# A helical minibinder against a GYD domain-containing protein

The target, a GYD domain-containing protein, has the sequence: MRTLLQVELDTEASNKLISNGELQQTMGELMGTLKPEAAYFYAMNGHRAMTLVVDLPDESSIVTACEPFWLTLQARVTAVPCMNADDLTSGLGRLPRA

The starting minibinder, 85 residues long, is: NNLMKPEDLNEMSSEDAEEAVADAFSQAIRQAREKGREKYVEAFERMSESRVMFIQEAREAGRSDEFINGLLRAHLRVARKIANQ

Co-folded model of the target and the binder:
């Protein structure tokens, strides 16, 4: 199931990673584990933030994917199902035509 | 650790399970705070916030009790794993 993860990092935790020079390694480990089809990094609401699109097989996997964000980054995480353009086209094809 | 186990939810309604898991997170936070483990206090607080939103979204989407209890069991599994660290 294609899932959109929106992540807002704790300011102190993310500042520590930057000051320690560990940000690249931490992000590399997260991306290597999640293997998102898309990843975007930005600032939102005064926090360092990211949006990831990941393929997760079930509800349990969604929660498991959040563990490193919660434990390592004290992050706020939101997860919602999403569609790419192909998914949307397929979904519209299933709507009643009459 | 003495936190609620995922299988303890197996015969509950999703409403009862949600309440039980909320109590389990309150316990996890209290225990972490008593041990001075501030990193884990914050982790459990973020997990509890996310859990509330995940369950609310699942209910709004009309998900089954089984789906919602699956989410709650997964939160307990992660919480118990963290509590053992």
């Amino acid at each position: 199931m294609r899932t959109l993860l929106q992540v807002e990092l704790d300011t102190e935790a993310s500042n520590k990673l930057i000051s320690n020079g560990e940000l690249q390694q931490t992000m590399g480990e997260l991306m290597g584990t999640l293997k998102p089809e898309a990843a975007y990094f930005y600032a939102m609401n005064g926090h360092r933030a990211m949006t990831l699109v990941v393929d997760l097989p079930d509800e349990s996997s969604i929660v498991t994917a959040c563990e490193p964000f919660w434990l390592t980054l004290q992050a706020r995480v939101t997860a919602v199902p999403c569609m790419n353009a192909d998914d949307l086209t397929s979904g519209l094809g299933r709507l009643p035509r009459a | 650790n003495n936190l609620m186990k995922p299988e303890d939810l197996n015969e509950m309604s999703s409403e009862d399970a949600e309440e039980a898991v909320a109590d389990a997170f309150s316990q996890a936070i209290r225990q972490a705070r008593e041990k001075g483990r501030e990193k884990y206090v914050e982790a459990f607080e973020r997990m509890s916030e996310s859990r509330v939103m995940f369950i609310q979204e699942a209910r709004e989407a009309g998900r089954s009790d089984e789906f919602i209890n699956g989410l709650l069991r997964a939160h307990l599994r992660v919480a118990r794993k963290i509590a053992n660290q």

The site combines a helical face of the target, from Glu59 to Leu71, with a strand running from Arg76 to Val80. Hydrophobic residues, including Ile62, Val63, Trp70 and Leu71, lie among the charges of Asp10, Glu59, Glu67 and Arg76. The binder meets this surface with its second and third helices.

All structures and outcomes here come from computational prediction, not measurement, and real binding may differ. Each variant is compared with the baseline, the best design up to that point.

## K81L

K81L, in binder helix 3, is strongly disfavored by the calculation. The original lysine lies against target Glu67 and forms a salt bridge with it. Leucine has no charge to offer the carboxylate, which probably contributes to the penalty. The variant cannot be placed reliably on the target, however, so its contacts are unknown.

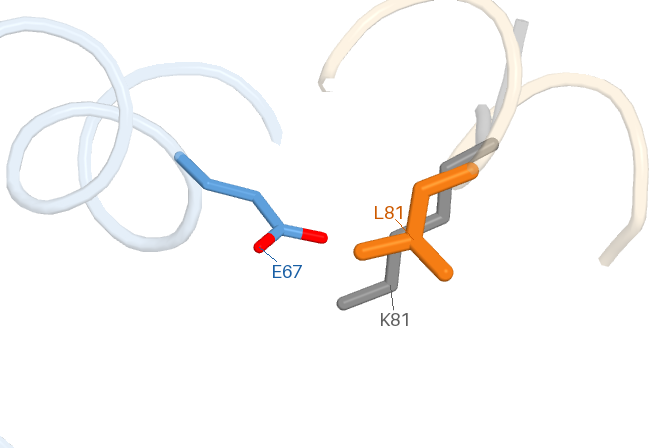
K81L beside target Glu67, with the old side chain in gray, the new one in orange and the target in blue. Dashes in these pictures mark polar contacts in a single prediction; the text goes by what most predictions agree on, which may be fewer bonds.

## H75W

H75W, also in helix 3, is predicted to be severely damaging. Binder His75 rests on target Val63, whereas the tryptophan variant yields no dependable model of the complex. One plausible reading is that the fused rings of the indole need more room than this position provides.

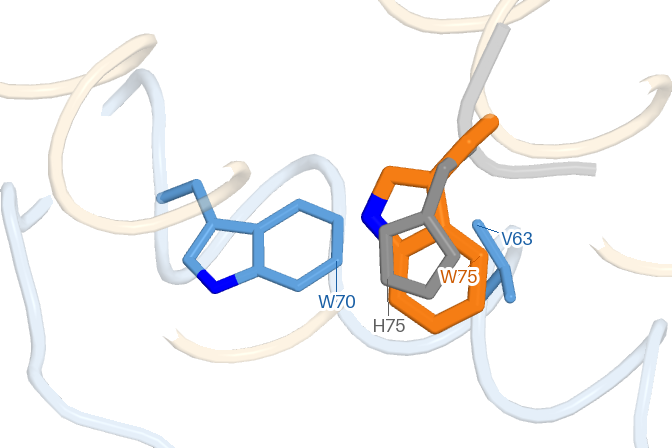
H75W with target Val63 and Trp70.

## I82A

Trimming the end of helix 3 with I82A is predicted to destabilize the complex greatly. Alanine still touches target Leu71, as isoleucine does, but the surrounding packing changes: binder Lys39 and Tyr40 lose that leucine, while binder Met47 gains it. The larger, branched side chain may be needed to keep both helices seated around this hydrophobic residue.

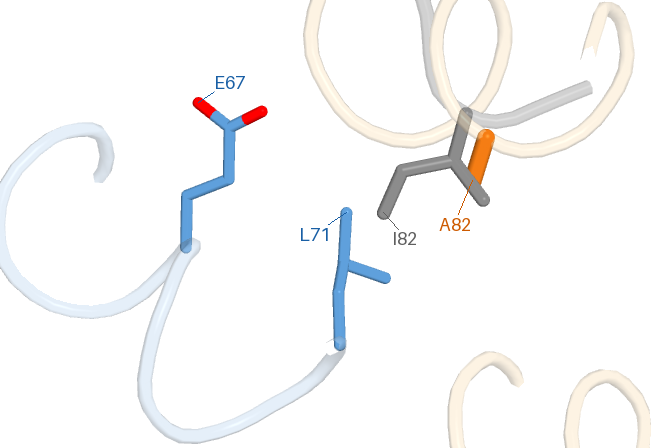
I82A with target Glu67 and Leu71.

## K81A

The calculation disfavors K81A. Lysine supplies both a salt bridge and packing against target Glu67, while alanine makes no lasting contact with the target. Losing these interactions is the likely cost. The penalty is smaller than with leucine, suggesting that a bulky nonpolar group here brings a further problem beyond the missing charge.

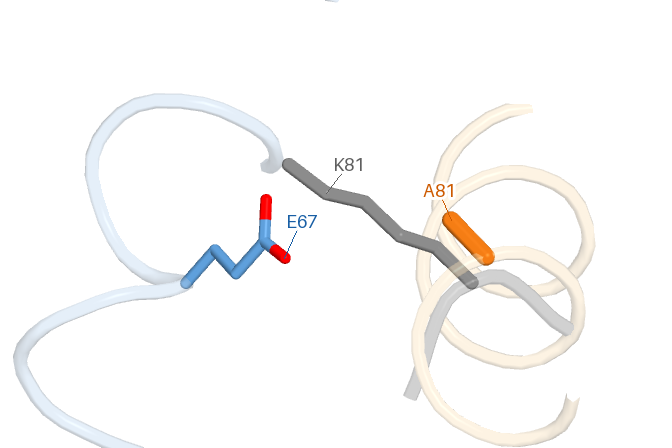
K81A with target Glu67.

## E57Q

E57Q, in helix 2, is predicted to be advantageous and becomes the baseline. Glutamate and glutamine both only graze Ala79 and Val80 of the target strand, so the contacts do not explain the gain. An amide keeps roughly the shape of the carboxylate without its charge, and may be easier to accommodate beside backbone carbonyls.

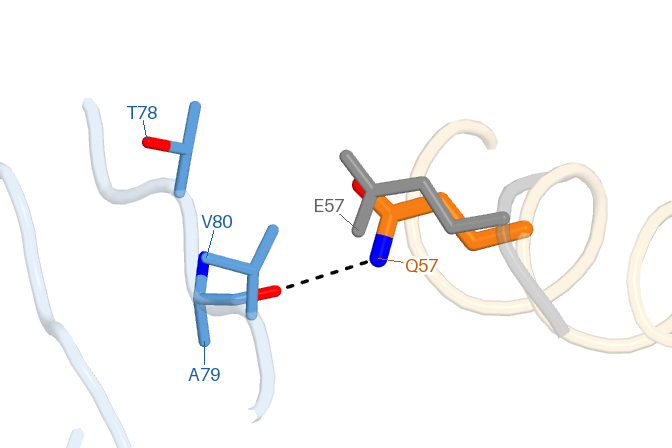
E57Q with target Thr78, Ala79 and Val80.

## R63Y

R63Y, in the loop between binder helices 2 and 3, is predicted to destabilize the complex. The arginine has no persistent partner on the target, and tyrosine merely brushes target Pro81. The cause is unclear, though the edit could alter the loop or remove a useful long-range attraction to the target's acidic residues.

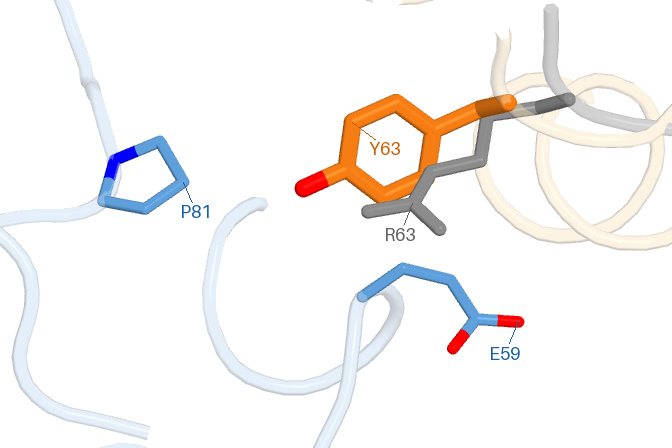
R63Y with target Glu59 and Pro81.

## H75F

H75F is favored by the calculation and joins E57Q in the baseline. Phenylalanine keeps the histidine's contact with target Val63 and also reaches target Trp70, although binder Phe54 loses contact with target Cys66. A nonpolar ring appears to suit these hydrophobic neighbors better than imidazole does. Together with the tryptophan result, this suggests room for a single aromatic ring.

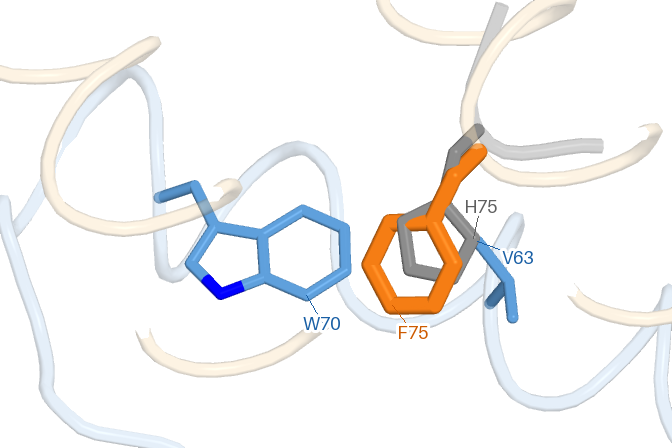
H75F with target Val63 and Trp70.

## M53E

M53E, in helix 2, is predicted to be tolerated, with no clear benefit, and is not kept. Methionine lies against target Arg76, and glutamate replaces that packing with a salt bridge. Meanwhile, a hydrogen bond that the baseline now makes from binder Gln57 to the backbone of target Ala79 disappears. The gain and the losses may roughly cancel.

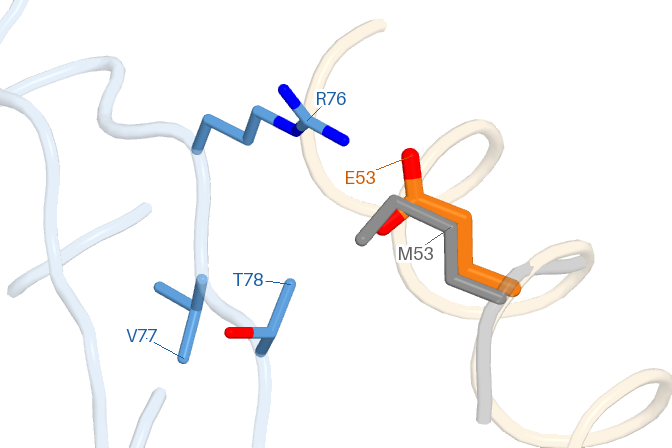
M53E with target Arg76, Val77 and Thr78.

## A74L

The calculation strongly disfavors A74L, in helix 3. Like alanine, leucine contacts target Ser60 and Val63. Elsewhere, binder Ala43 parts from target Leu71 and binder Val78 from target Val63, while binder Arg63 gains a salt bridge to target Glu59. The branched, nonpolar side chain may shift how the binder sits, at the expense of hydrophobic packing further along the site.

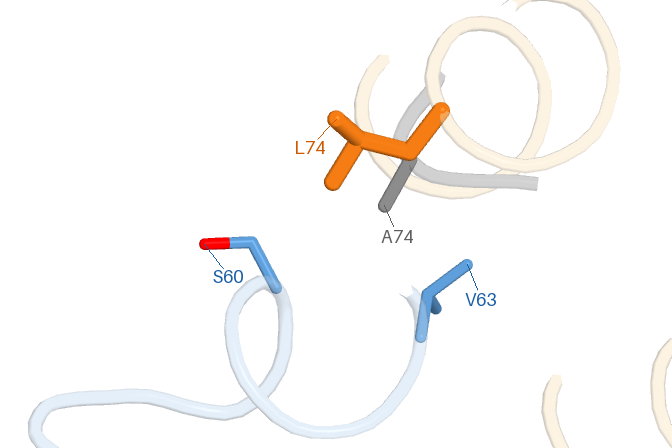
A74L with target Ser60 and Val63.

## L71K

L71K, in binder helix 3, is predicted to be highly damaging. The binder's leucine rests against target Glu59, and lysine does the same without forming a salt bridge. The contacts alone leave the penalty unexplained. Possibly the position is partly buried, so that an ammonium group loses water without gaining a partner. A nearby acid does not guarantee an ion pair.

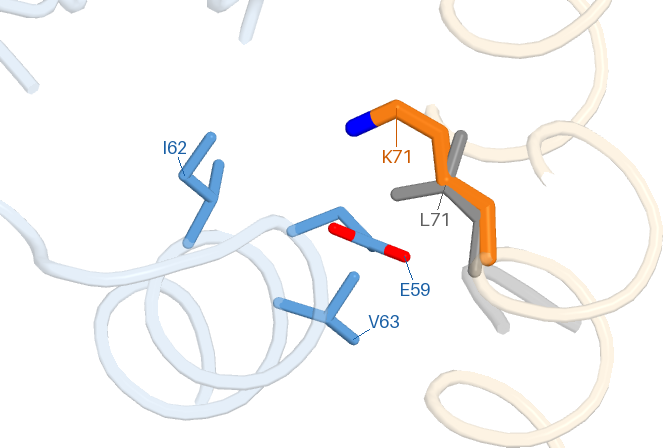
Binder edit L71K with target Glu59, Ile62 and Val63.

## K81E

The charge reversal K81E is predicted to destabilize the complex. The salt bridge to target Glu67 gives way to two carboxylates close together, which presumably repel. Leucine, alanine and glutamate all fall short of lysine here, consistent with a preference for a long, positively charged side chain.

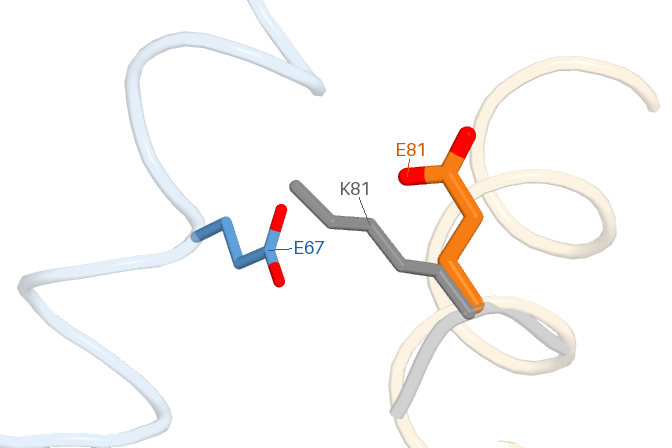
K81E with target Glu67.

## A43D

A43D, in helix 2, is heavily disfavored by the calculation. Aspartate retains the alanine's contact with target Leu71, but binder Lys39 and Tyr40 lose theirs, and binder Glu42 leaves target Gln74. New contacts do not compensate: binder Arg46 hydrogen-bonds to the backbone of target Trp70, and binder Phe54 and Phe67 meet target Cys66 and Met1, respectively. Pressing a charge against a leucine probably drives this rearrangement.

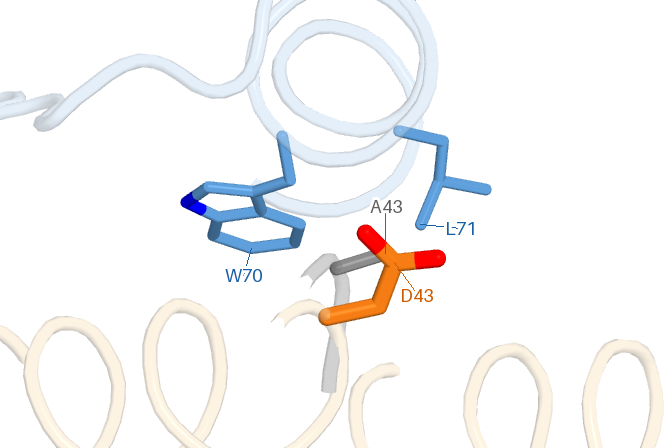
A43D with target Trp70 and Leu71.

## A43E

A43E is likewise predicted to be severely damaging. Where alanine fits against target Leu71, glutamate leaves the binder without a trustworthy placement, so no new contacts can be read. The longer acid offers no rescue, which suggests that the position suits a small nonpolar group. Both edits add size as well as charge, and the two effects cannot be separated.

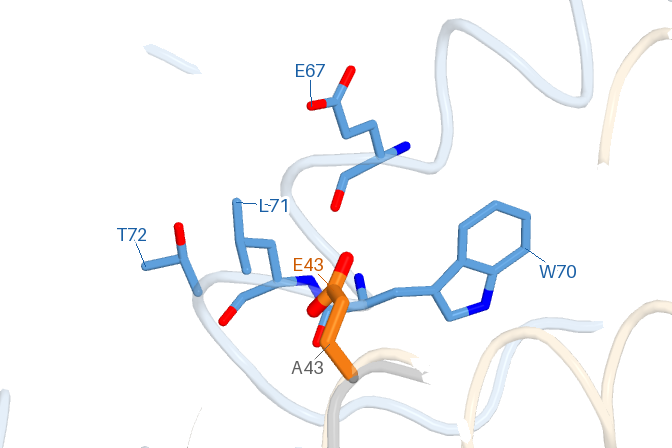
A43E laid onto the baseline's pose, with target Glu67, Trp70, Leu71 and Thr72.

## M47F

M47F, in helix 2, is predicted to destabilize the complex sharply. Binder Met47 lies against target Trp70, but with phenylalanine the arrangement of the two proteins is uncertain. Both residues are hydrophobic, so shape is the likelier issue: a flexible methionine can mold itself to the indole where a rigid ring may clash.

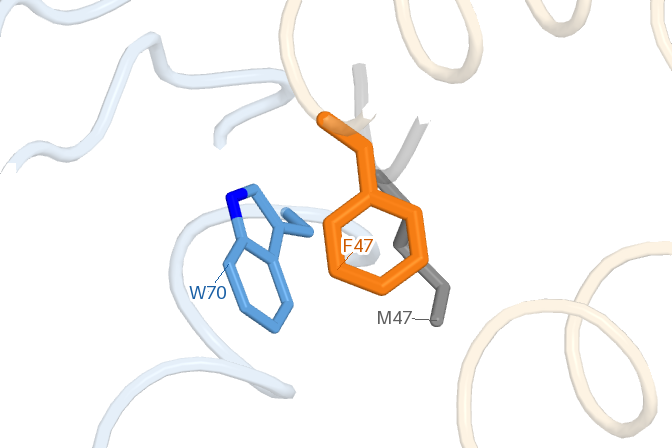
M47F with target Trp70.

## Q85D

Q85D, at the binder's C-terminus, is predicted to be about neutral and is not carried forward. Glutamine only skims target Glu67 and Leu71, and aspartate has no consistent contact. The hydrogen bond from binder Gln57 to the backbone of target Ala79 is lost with little apparent cost. The terminal residue seems to contribute little to recognition.

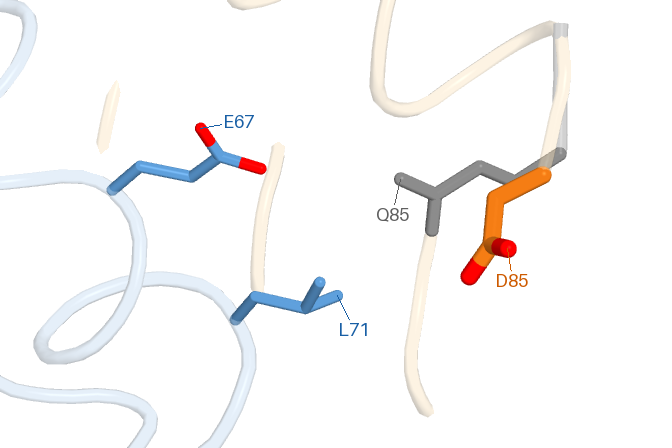
Q85D with target Glu67 and Leu71.

## F54L

The calculation disfavors F54L, in helix 2. In the baseline, the phenylalanine spans the target's helix and strand, touching Val63, Val77, Thr78 and Ala79. Leucine reaches only target Ile62 and Ala79, and binder Arg46 now comes close to the like charge of target Arg76. The broad ring probably fills this junction better than a smaller aliphatic group.

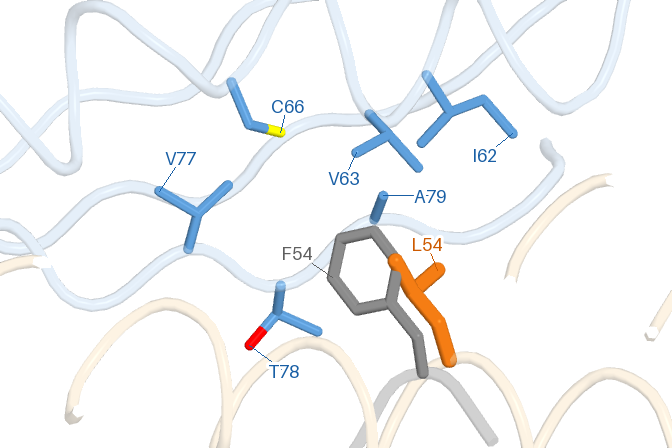
F54L with target Ile62, Val63, Cys66, Val77, Thr78 and Ala79.

## E42K

E42K, in helix 2, is predicted to stabilize the complex and is added to the baseline. Both side chains lie against target Gln74, so direct contacts do not account for the gain. Electrostatics may: binder Glu42 is near target Asp10 in the starting model, and a positive charge should suit that neighborhood even without a salt bridge of its own.

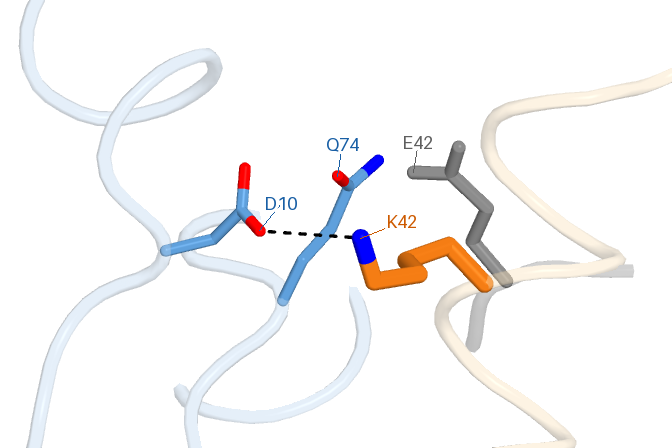
E42K with target Asp10 and Gln74.

## A74E

A74E is predicted to be tolerated, with essentially no net change, and the baseline keeps alanine. Glutamate preserves the contacts with target Ser60 and Val63. Binder Arg63 gains a salt bridge to target Glu59 and binder Phe54 touches target Cys66, while binder Arg46 loses its salt bridge to target Asp10 and contacts target Arg76. Size alone therefore cannot explain the leucine result. Glutamate, flexible and polar at its tip, may be able to turn toward solvent.

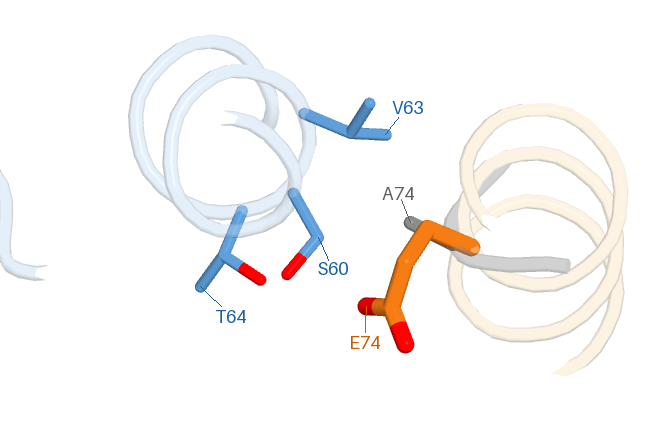
A74E with target Ser60, Val63 and Thr64.

## The final design: E57Q/H75F/E42K

The best design of the series carries E57Q/H75F/E42K and is strongly favored by the calculation over the starting minibinder, with a confidently predicted interface.

Its sequence is: NNLMKPEDLNEMSSEDAEEAVADAFSQAIRQAREKGREKYVKAFERMSESRVMFIQQAREAGRSDEFINGLLRAFLRVARKIANQ

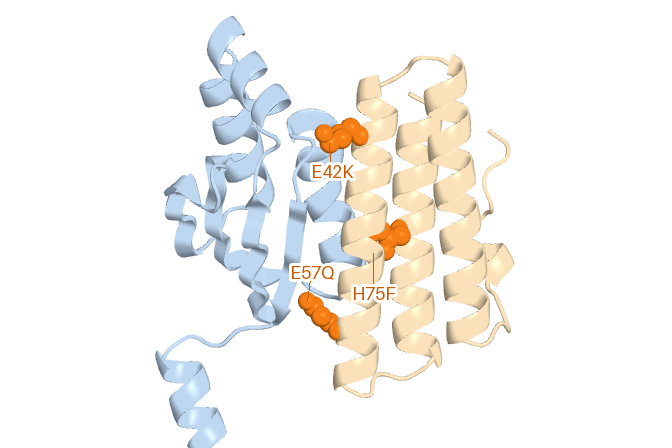
The final complex, with the target in pale blue, the binder in pale orange and the side chains changed by E57Q/H75F/E42K as orange spheres.

## What the predictions favor at this site

The predictions favor a closely fitted hydrophobic center. Target Trp70 is met by a flexible binder Met47, a hydrogen-bonding Ser50 and the single ring of Phe75, which also covers target Val63. Target Leu71 is best served by a small Ala43 and a full-sized Ile82 on the binder. An aromatic residue at binder position 54 bridges the target's helix and strand, and binder position 71 does better as leucine than as lysine despite its acidic neighbor.

Around this center, the favored binder residues are Lys81, paired with target Glu67, a positive side chain at position 42, and a neutral Gln57, which in the final model hydrogen-bonds to the backbone of target Ala79. Binder Arg46 pairs with target Asp10, and arginine is preferred to tyrosine at binder loop position 63. Acidic residues at binder positions 53, 74 and 85 are tolerated without predicted gain.

The binder edits to avoid, according to the calculation, are acids at position 43, removal of the positive charge at 81, lysine at 71, and smaller side chains at 54 or 82. Added hydrophobic bulk appears to help only where its shape fits: phenylalanine at 75 is favored, while tryptophan at 75, phenylalanine at 47 and leucine at 74 are all strongly disfavored.